The target is a type II toxin-antitoxin system RelE/ParE family toxin from Alicyclobacillaceae.

Target sequence: MREGGSSYDIVLYEDDRGNSEIADFLAQVAEDAAAGKKDAVTLKKQIDLNLELLKQAGTRIGKPYVDHIDGPIWELRPGRYRVLFVGWNGSHFVLLHHFMKSTQKTPRREIEKAKREYSQWVKSHGQ

Starting nanobody, numbered sequentially along the chain: QVQLQESGGGLVQAGGSLRLSCAASGNSYRLYRMGWYRQAPGKEREFVAAIFSSGTTYYADSVKGRFTISRDNAKNTVYLQMNSLKPEDTAVYYCASGGRKYWGQGTQVTVSS

Predicted starting complex, target first:
Amino acid sequence: MREGGSSYDIVLYEDDRGNSEIADFLAQVAEDAAAGKKDAVTLKKQIDLNLELLKQAGTRIGKPYVDHIDGPIWELRPGRYRVLFVGWNGSHFVLLHHFMKSTQKTPRREIEKAKREYSQWVKSHGQ
Amino acid sequence: QVQLQESGGGLVQAGGSLRLSCAASGNSYRLYRMGWYRQAPGKEREFVAAIFSSGTTYYADSVKGRFTISRDNAKNTVYLQMNSLKPEDTAVYYCASGGRKYWGQGTQVTVSS
């Protein structure tokens, strides 16, 4: 049984130059939603729901919200976007990057990119 | 779209303490990671500490145990408590968000012996 008050923290990946593609994406969605753009309002609600569920229950929330991709790599599924993420240090999830869904399966290049991001994260932050 | 303003720098004797503040404005995801860097004369700007909106913190080895970063998410303000200051901590301290993407104007910290 999950204890009350337990949750996971979400952190955002940054590259070695301090850039975070995922943070820029999330910021842009929030700004567009605040400006009243209808697609962004809907997307923001889906992202917020997915992140809240991830915080509360981790990857056990299962499909259709998350899916396991390869090794440590998982995928959030807000609308037409996918966000690749990993678990880290037992209490965190690191959001790595997003892409727009264009096929049924996650493209190999996105998986390889996520593996590089995770490797860089571990090098910078430890396990 | 991000504005950062540091305060709290000054002159202090070795062994003393200072608390730096950085008031920030911008979208919360633009401010998800905030931190402090410093630059001594003739040296490259170097990382000091960072804090995520979750409260997770990181420190350069040279400041661990002496400096504490914290943030107040309601005020969008980040603090650097600097204790046991040494002359080698003398530098201009810069607040940053998005790693090294957005910068404040800097605040001078001078530690005299």

All structures here are computed, and every verdict on binding is a prediction from a modeled interface, not a measurement.

The first candidate, N27Q/F52L/G99Y, ranks far below the starting design. In the starting binder, Asn27 of CDR1 rests against the target's helical Ala27 and Glu31, Phe52 of CDR2 against target Val11 and Trp121, and Gly99 of CDR3 only grazes the target loop at Glu14 and Gly18. The variant has no reliable modeled pose, so the contacts cannot say which substitution is responsible.

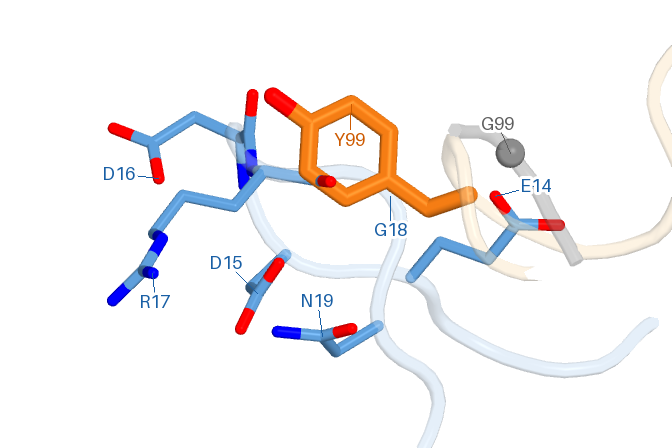
G99Y overlaid on the earlier pose near target Glu14 and Gly18, with the old side chain gray, the new one orange and target residues blue. Here and below, any dashes link polar atoms that lie close in one sampled model; the discussion ignores those that don't recur across predictions.

Y29D/Y32D also scores far below the start. These CDR1 tyrosines cover nonpolar target surface: Tyr29 lies on Leu26 and Ala27, while Tyr32 lies on Val11 and Leu12 and hydrogen-bonds to the Ile10 backbone. No dependable pose emerges, plausibly because short, charged aspartates cover little of that surface and are costly to bury.

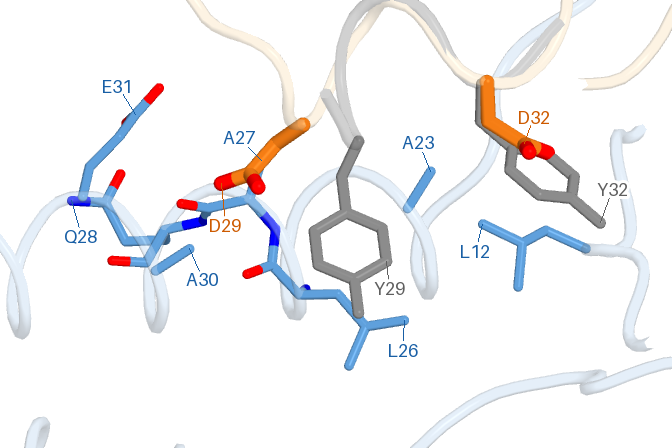
Y29D/Y32D overlaid on the earlier pose, near target Leu12, Leu26 and Ala27.

Y32W/G99K outperforms the start in silico and becomes the incumbent. Binder Trp32 gives up the hydrogen bond to target Ile10, but its larger ring spans target Val11, Leu12 and Glu14. Binder Lys99 makes a backbone hydrogen bond to target Glu14 and leans on target Gly18. Either could account for the gain.

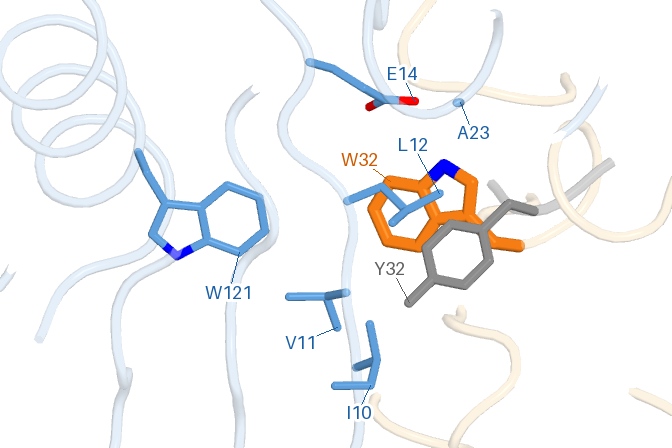
Y32W beside target Ile10, Val11, Leu12 and Glu14.

With S28E/K99S/K101R, predicted binding improves again, and all three are carried forward. Binder Ser99 keeps the backbone bond to target Glu14 and adds a side-chain bond, a natural role for a hydroxyl beside a carboxylate. In CDR3, Arg101 preserves the lysine's salt bridge to target Asp24, while CDR1 position 28 has no steady partner before or after. The serine is a plausible contributor, though other contacts lapse, including the bridge from binder Arg33 to target Glu14.

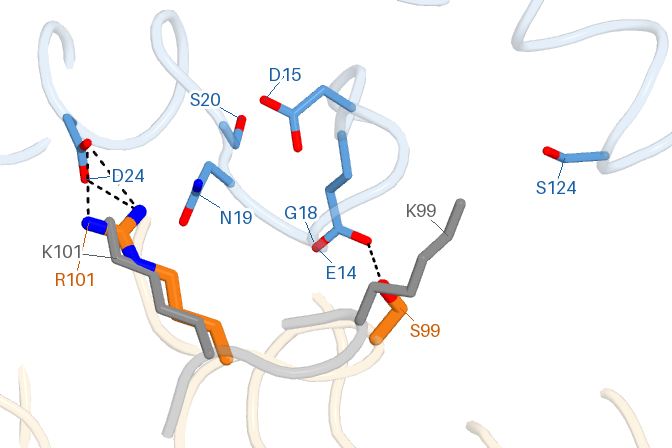
K99S and K101R near target Glu14, Gly18 and Asp24.

S54G ranks higher still and joins the incumbent. The CDR2 serine sat against Asp9 on a target strand, which glycine scarcely reaches. Meanwhile, binder Thr56 packs against target His92 and regains a hydrogen bond to it. Removing the side chain may let the loop settle more comfortably.

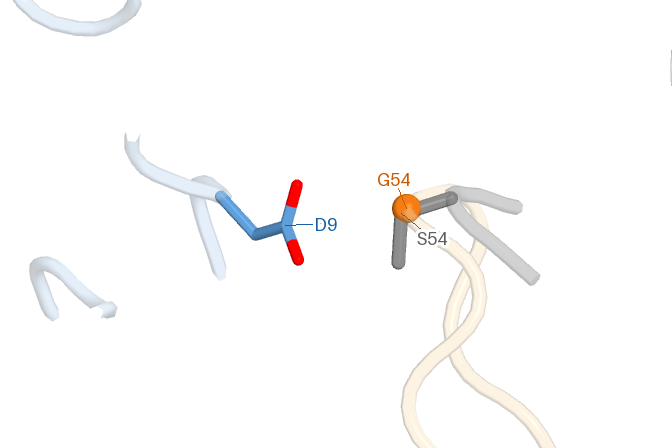
S54G beside target Asp9.

Y29R is predicted to weaken binding sharply. Binder Tyr29 now nestles among target Leu12, Leu26, Ala27 and Leu51, and the arginine variant cannot be placed with confidence. This lone substitution shows that the position matters, probably because the hydrophobic patch suits a ring better than a flexible, charged chain.

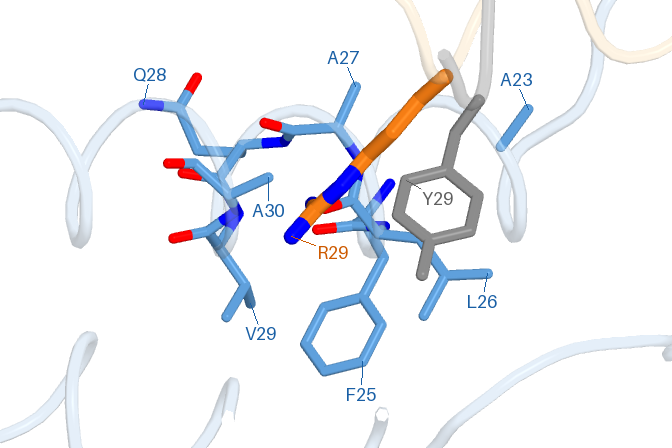
Y29R overlaid on the earlier pose, near target Leu26 and Ala27.

Y29K/Y58S likewise falls far below the incumbent. It puts a charge on the same patch and removes a CDR2 ring that only brushed target Trp88. The pose is uncertain; by analogy with arginine, the lysine is the likelier cause.

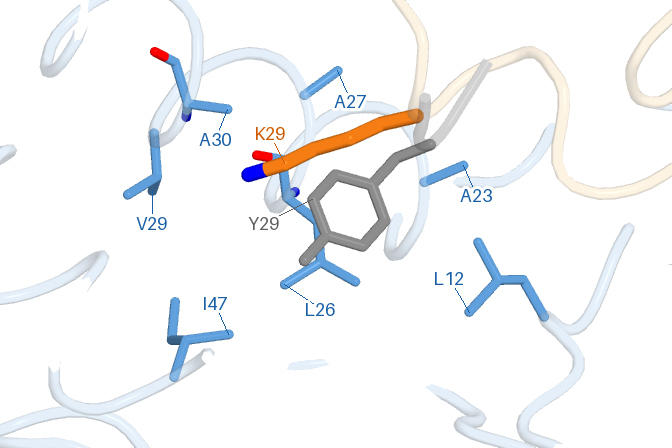
Y29K overlaid on the earlier pose, near target Leu12, Leu26 and Ala27.

Predicted binding is greatly reduced by R33I/F52M/G54H. The binder shifts, with Met52 lying on target Glu14 where Phe52 had covered target Val11. Binder Ile33 and His54 make only glancing contacts, and binder Trp32 and Ser99 both lose hold of target Glu14. A new bond from binder Ser99 to the target's Ser20 backbone apparently does not compensate.

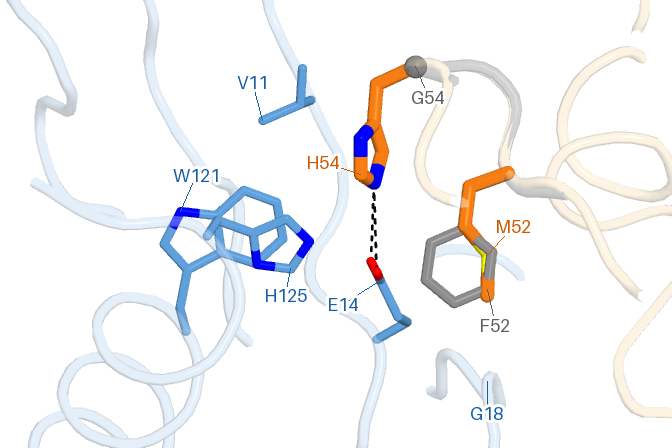
F52M and G54H, with the old binder overlaid on the new pose, near target Val11, Glu14 and Trp121.

Y29I/F52M underperforms badly in silico. Both replacements are hydrophobic, yet no trustworthy pose results. Hydrophobicity alone may not replace the flat rings of binder Tyr29 on the target's leucines and binder Phe52 on target Val11, although the two effects cannot be separated.

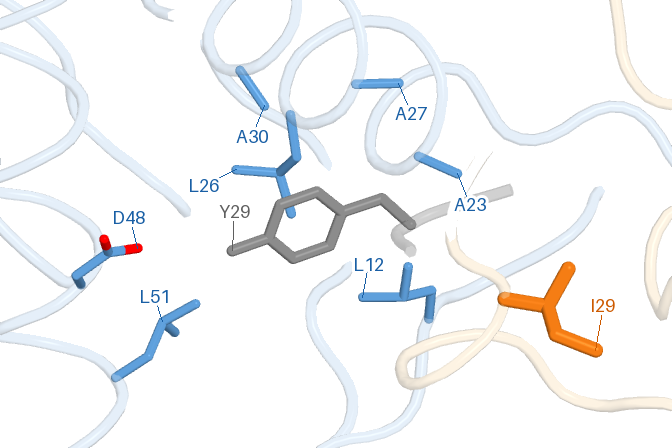
Y29I overlaid on the earlier pose, near target Leu12, Leu26 and Leu51.

Y58F leaves predicted binding essentially unchanged and is not kept. Without the hydroxyl, the binder's ring goes from brushing target Trp88 to packing against it and His125. Elsewhere, binder Arg33 recovers its bridge to target Glu14, while binder Trp32 trades packing on target Val11 and Glu14 for a bond to the Ile10 backbone. Gains and losses seem to cancel.

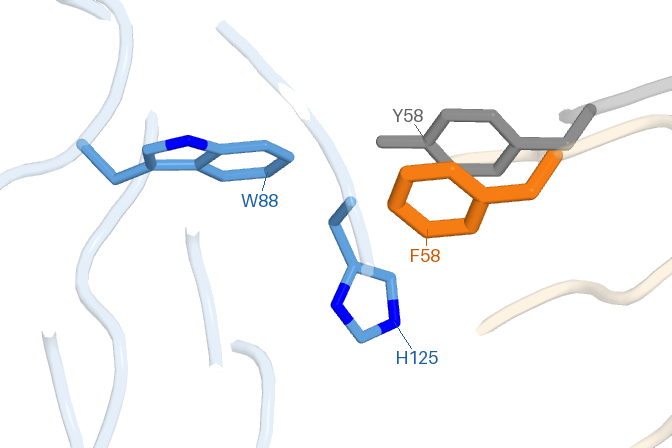
Y58F beside target Trp88 and His125.

R30D/G98L/S99D ranks far lower than the incumbent. In CDR1, Arg30 had bridged to target Asp24 and Glu31, whereas Asp30 merely skims target Ala27. In a shifted pose, binder Leu98 and Asp99 rest on target Ala23, and Ser99's bonds to target Glu14 are gone. Binder Asp99 also sits close to target Asp24, so repulsion along this acidic face is a reasonable explanation.

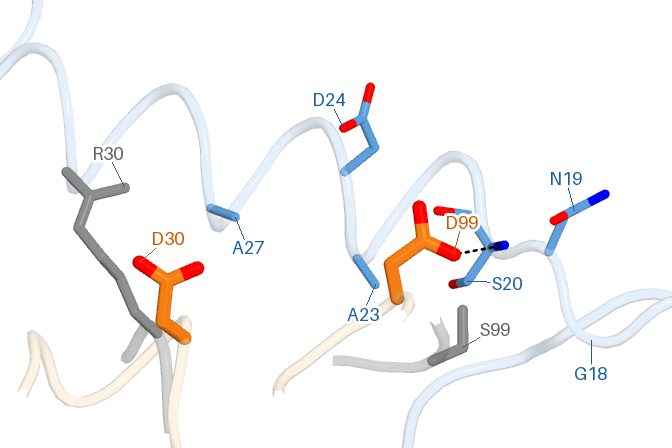
S99D and R30D, with the old binder overlaid on the new pose, near target Ala23, Asp24 and Ala27.

For G54R/G98Y/R101K, predicted binding drops steeply. Binder Arg54 gains a salt bridge to target Asp9 but approaches the like-charged target Lys55, and binder Tyr98 packs on target Glu14. The pose moves, costing binder Ser99 its backbone bond to that glutamate and position 101 its bridge to target Asp24. Lysine made that bridge in earlier designs, so the bulk replacing the glycines is the stronger suspect.

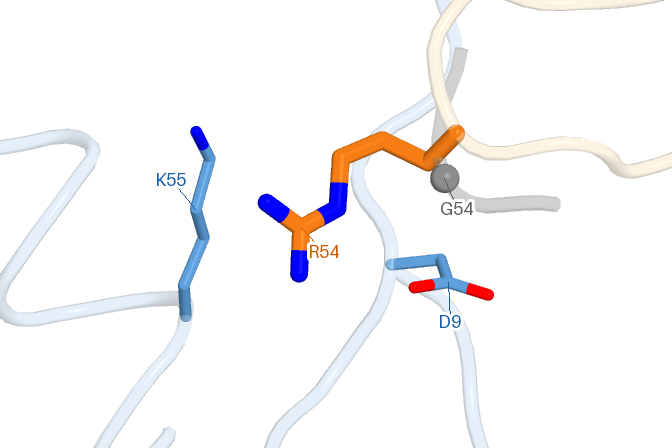
G54R beside target Asp9 and Lys55.

G54L/G98L scores far below the incumbent and yields no credible pose. These binder glycines lie just within reach of target Asp9 and Glu14, respectively. Leucines may crowd those polar spots or forbid loop conformations that glycine allows.

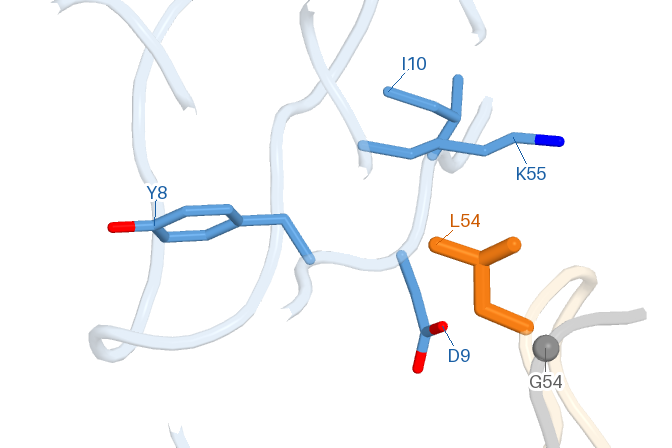
G54L overlaid on the earlier pose, near target Asp9 and Lys55.

R30I/Y58F is predicted to strengthen binding and becomes the incumbent. Binder Ile30 forfeits the bridges to target Asp24 and Glu31 but keeps the packing on Ala27, while binder Phe58 meets target Trp88, Trp121 and His125. The pose shifts: binder Glu28 now pairs with target Lys44, and binder Tyr29 bonds to that lysine's backbone. Because Y58F alone was neutral, the gain points to R30I or the combination. Exposed salt bridges may be worth less here than a better overall fit.

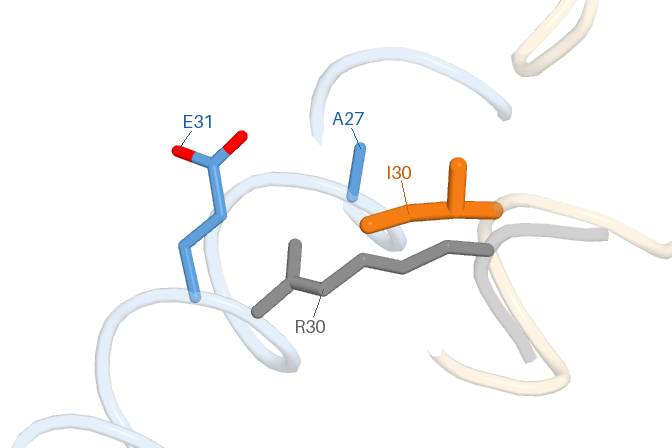
R30I, with the old binder overlaid on the new pose, near target Ala27 and Glu31.

W32K/G54Y underperforms by a wide margin, with no convincing pose. In the incumbent, binder Trp32 bonds to the target's Ile10 backbone and packs among Ile10, Leu12, Leu26 and Leu51. Lysine would bring a charge into this nonpolar site, while tyrosine adds bulk near target Asp9; either could be disruptive.

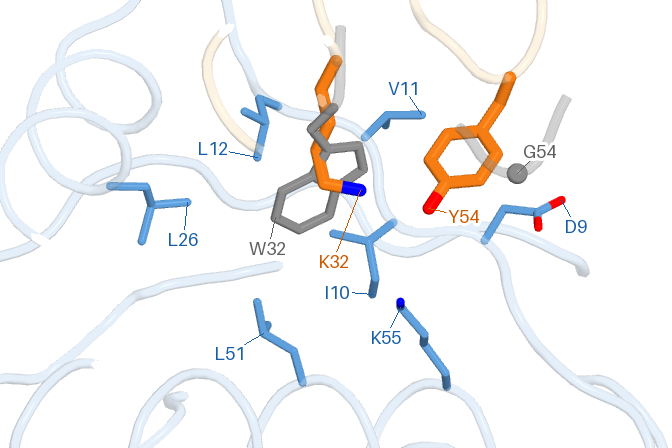
W32K/G54Y near target Asp9, Ile10, Leu12 and Leu26.

W32Y/S99G, which restores two starting residues, ranks lower and is not kept. Binder Tyr32 retains the backbone bond and the packing on target Ile10 and Leu12, but falls short of Leu26 and Leu51. Binder Gly99 loses the serine's bonds to target Glu14 and the Gly18 backbone. Both losses probably contribute.

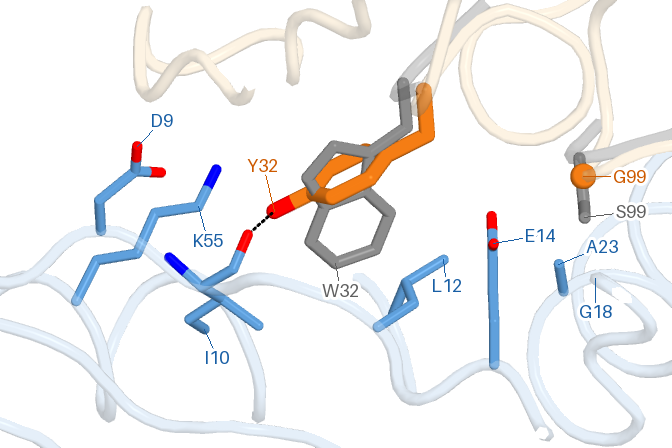
W32Y/S99G near target Ile10, Leu12, Glu14 and Gly18.

The best design overall carries S28E/R30I/Y32W/S54G/Y58F/G99S/K101R. It ranks far above the start, and its predicted interface is confident.

Final sequence: QVQLQESGGGLVQAGGSLRLSCAASGNEYILWRMGWYRQAPGKEREFVAAIFSGGTTFYADSVKGRFTISRDNAKNTVYLQMNSLKPEDTAVYYCASGSRRYWGQGTQVTVSS

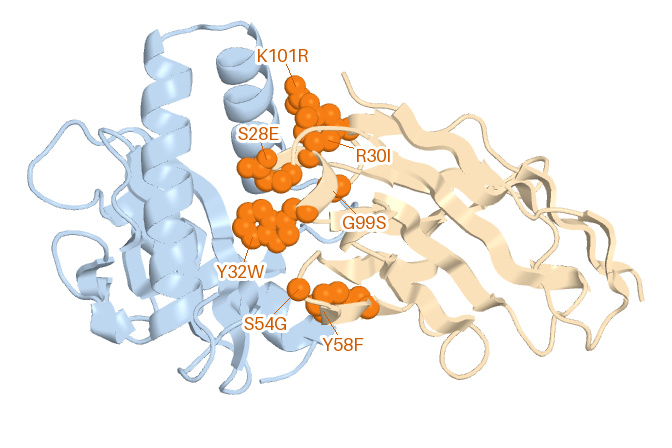
The final complex, with the target pale blue, the binder pale orange and side chains that differ from the start as orange spheres.

Against this target, the predictions favor an aromatic core. Binder Tyr29 lies between the helices bearing target Leu26 and Ile47 and hydrogen-bonds to Asp48, while binder Trp32 spans target Ile10, Leu12, Leu26 and Leu51. Binder Phe52 covers target Val11 and Leu12, binder Phe58 meets the target's aromatic Trp88, Trp121 and His125, and a nonpolar Ile30 on the binder suits target Ala27.

Around that core, the models favor complementary polar groups: binder Arg33 and Ser99 for target Glu14, binder Arg101 for target Asp24 and Glu31, binder Thr56 for target Asp9 and His92, and binder Glu28 for target Lys44. They argue against charges at binder positions 29 and 32, acids facing target Asp24, and bulky replacements for binder Gly54 and Gly98, though most of these warnings come from substitutions tested in combination.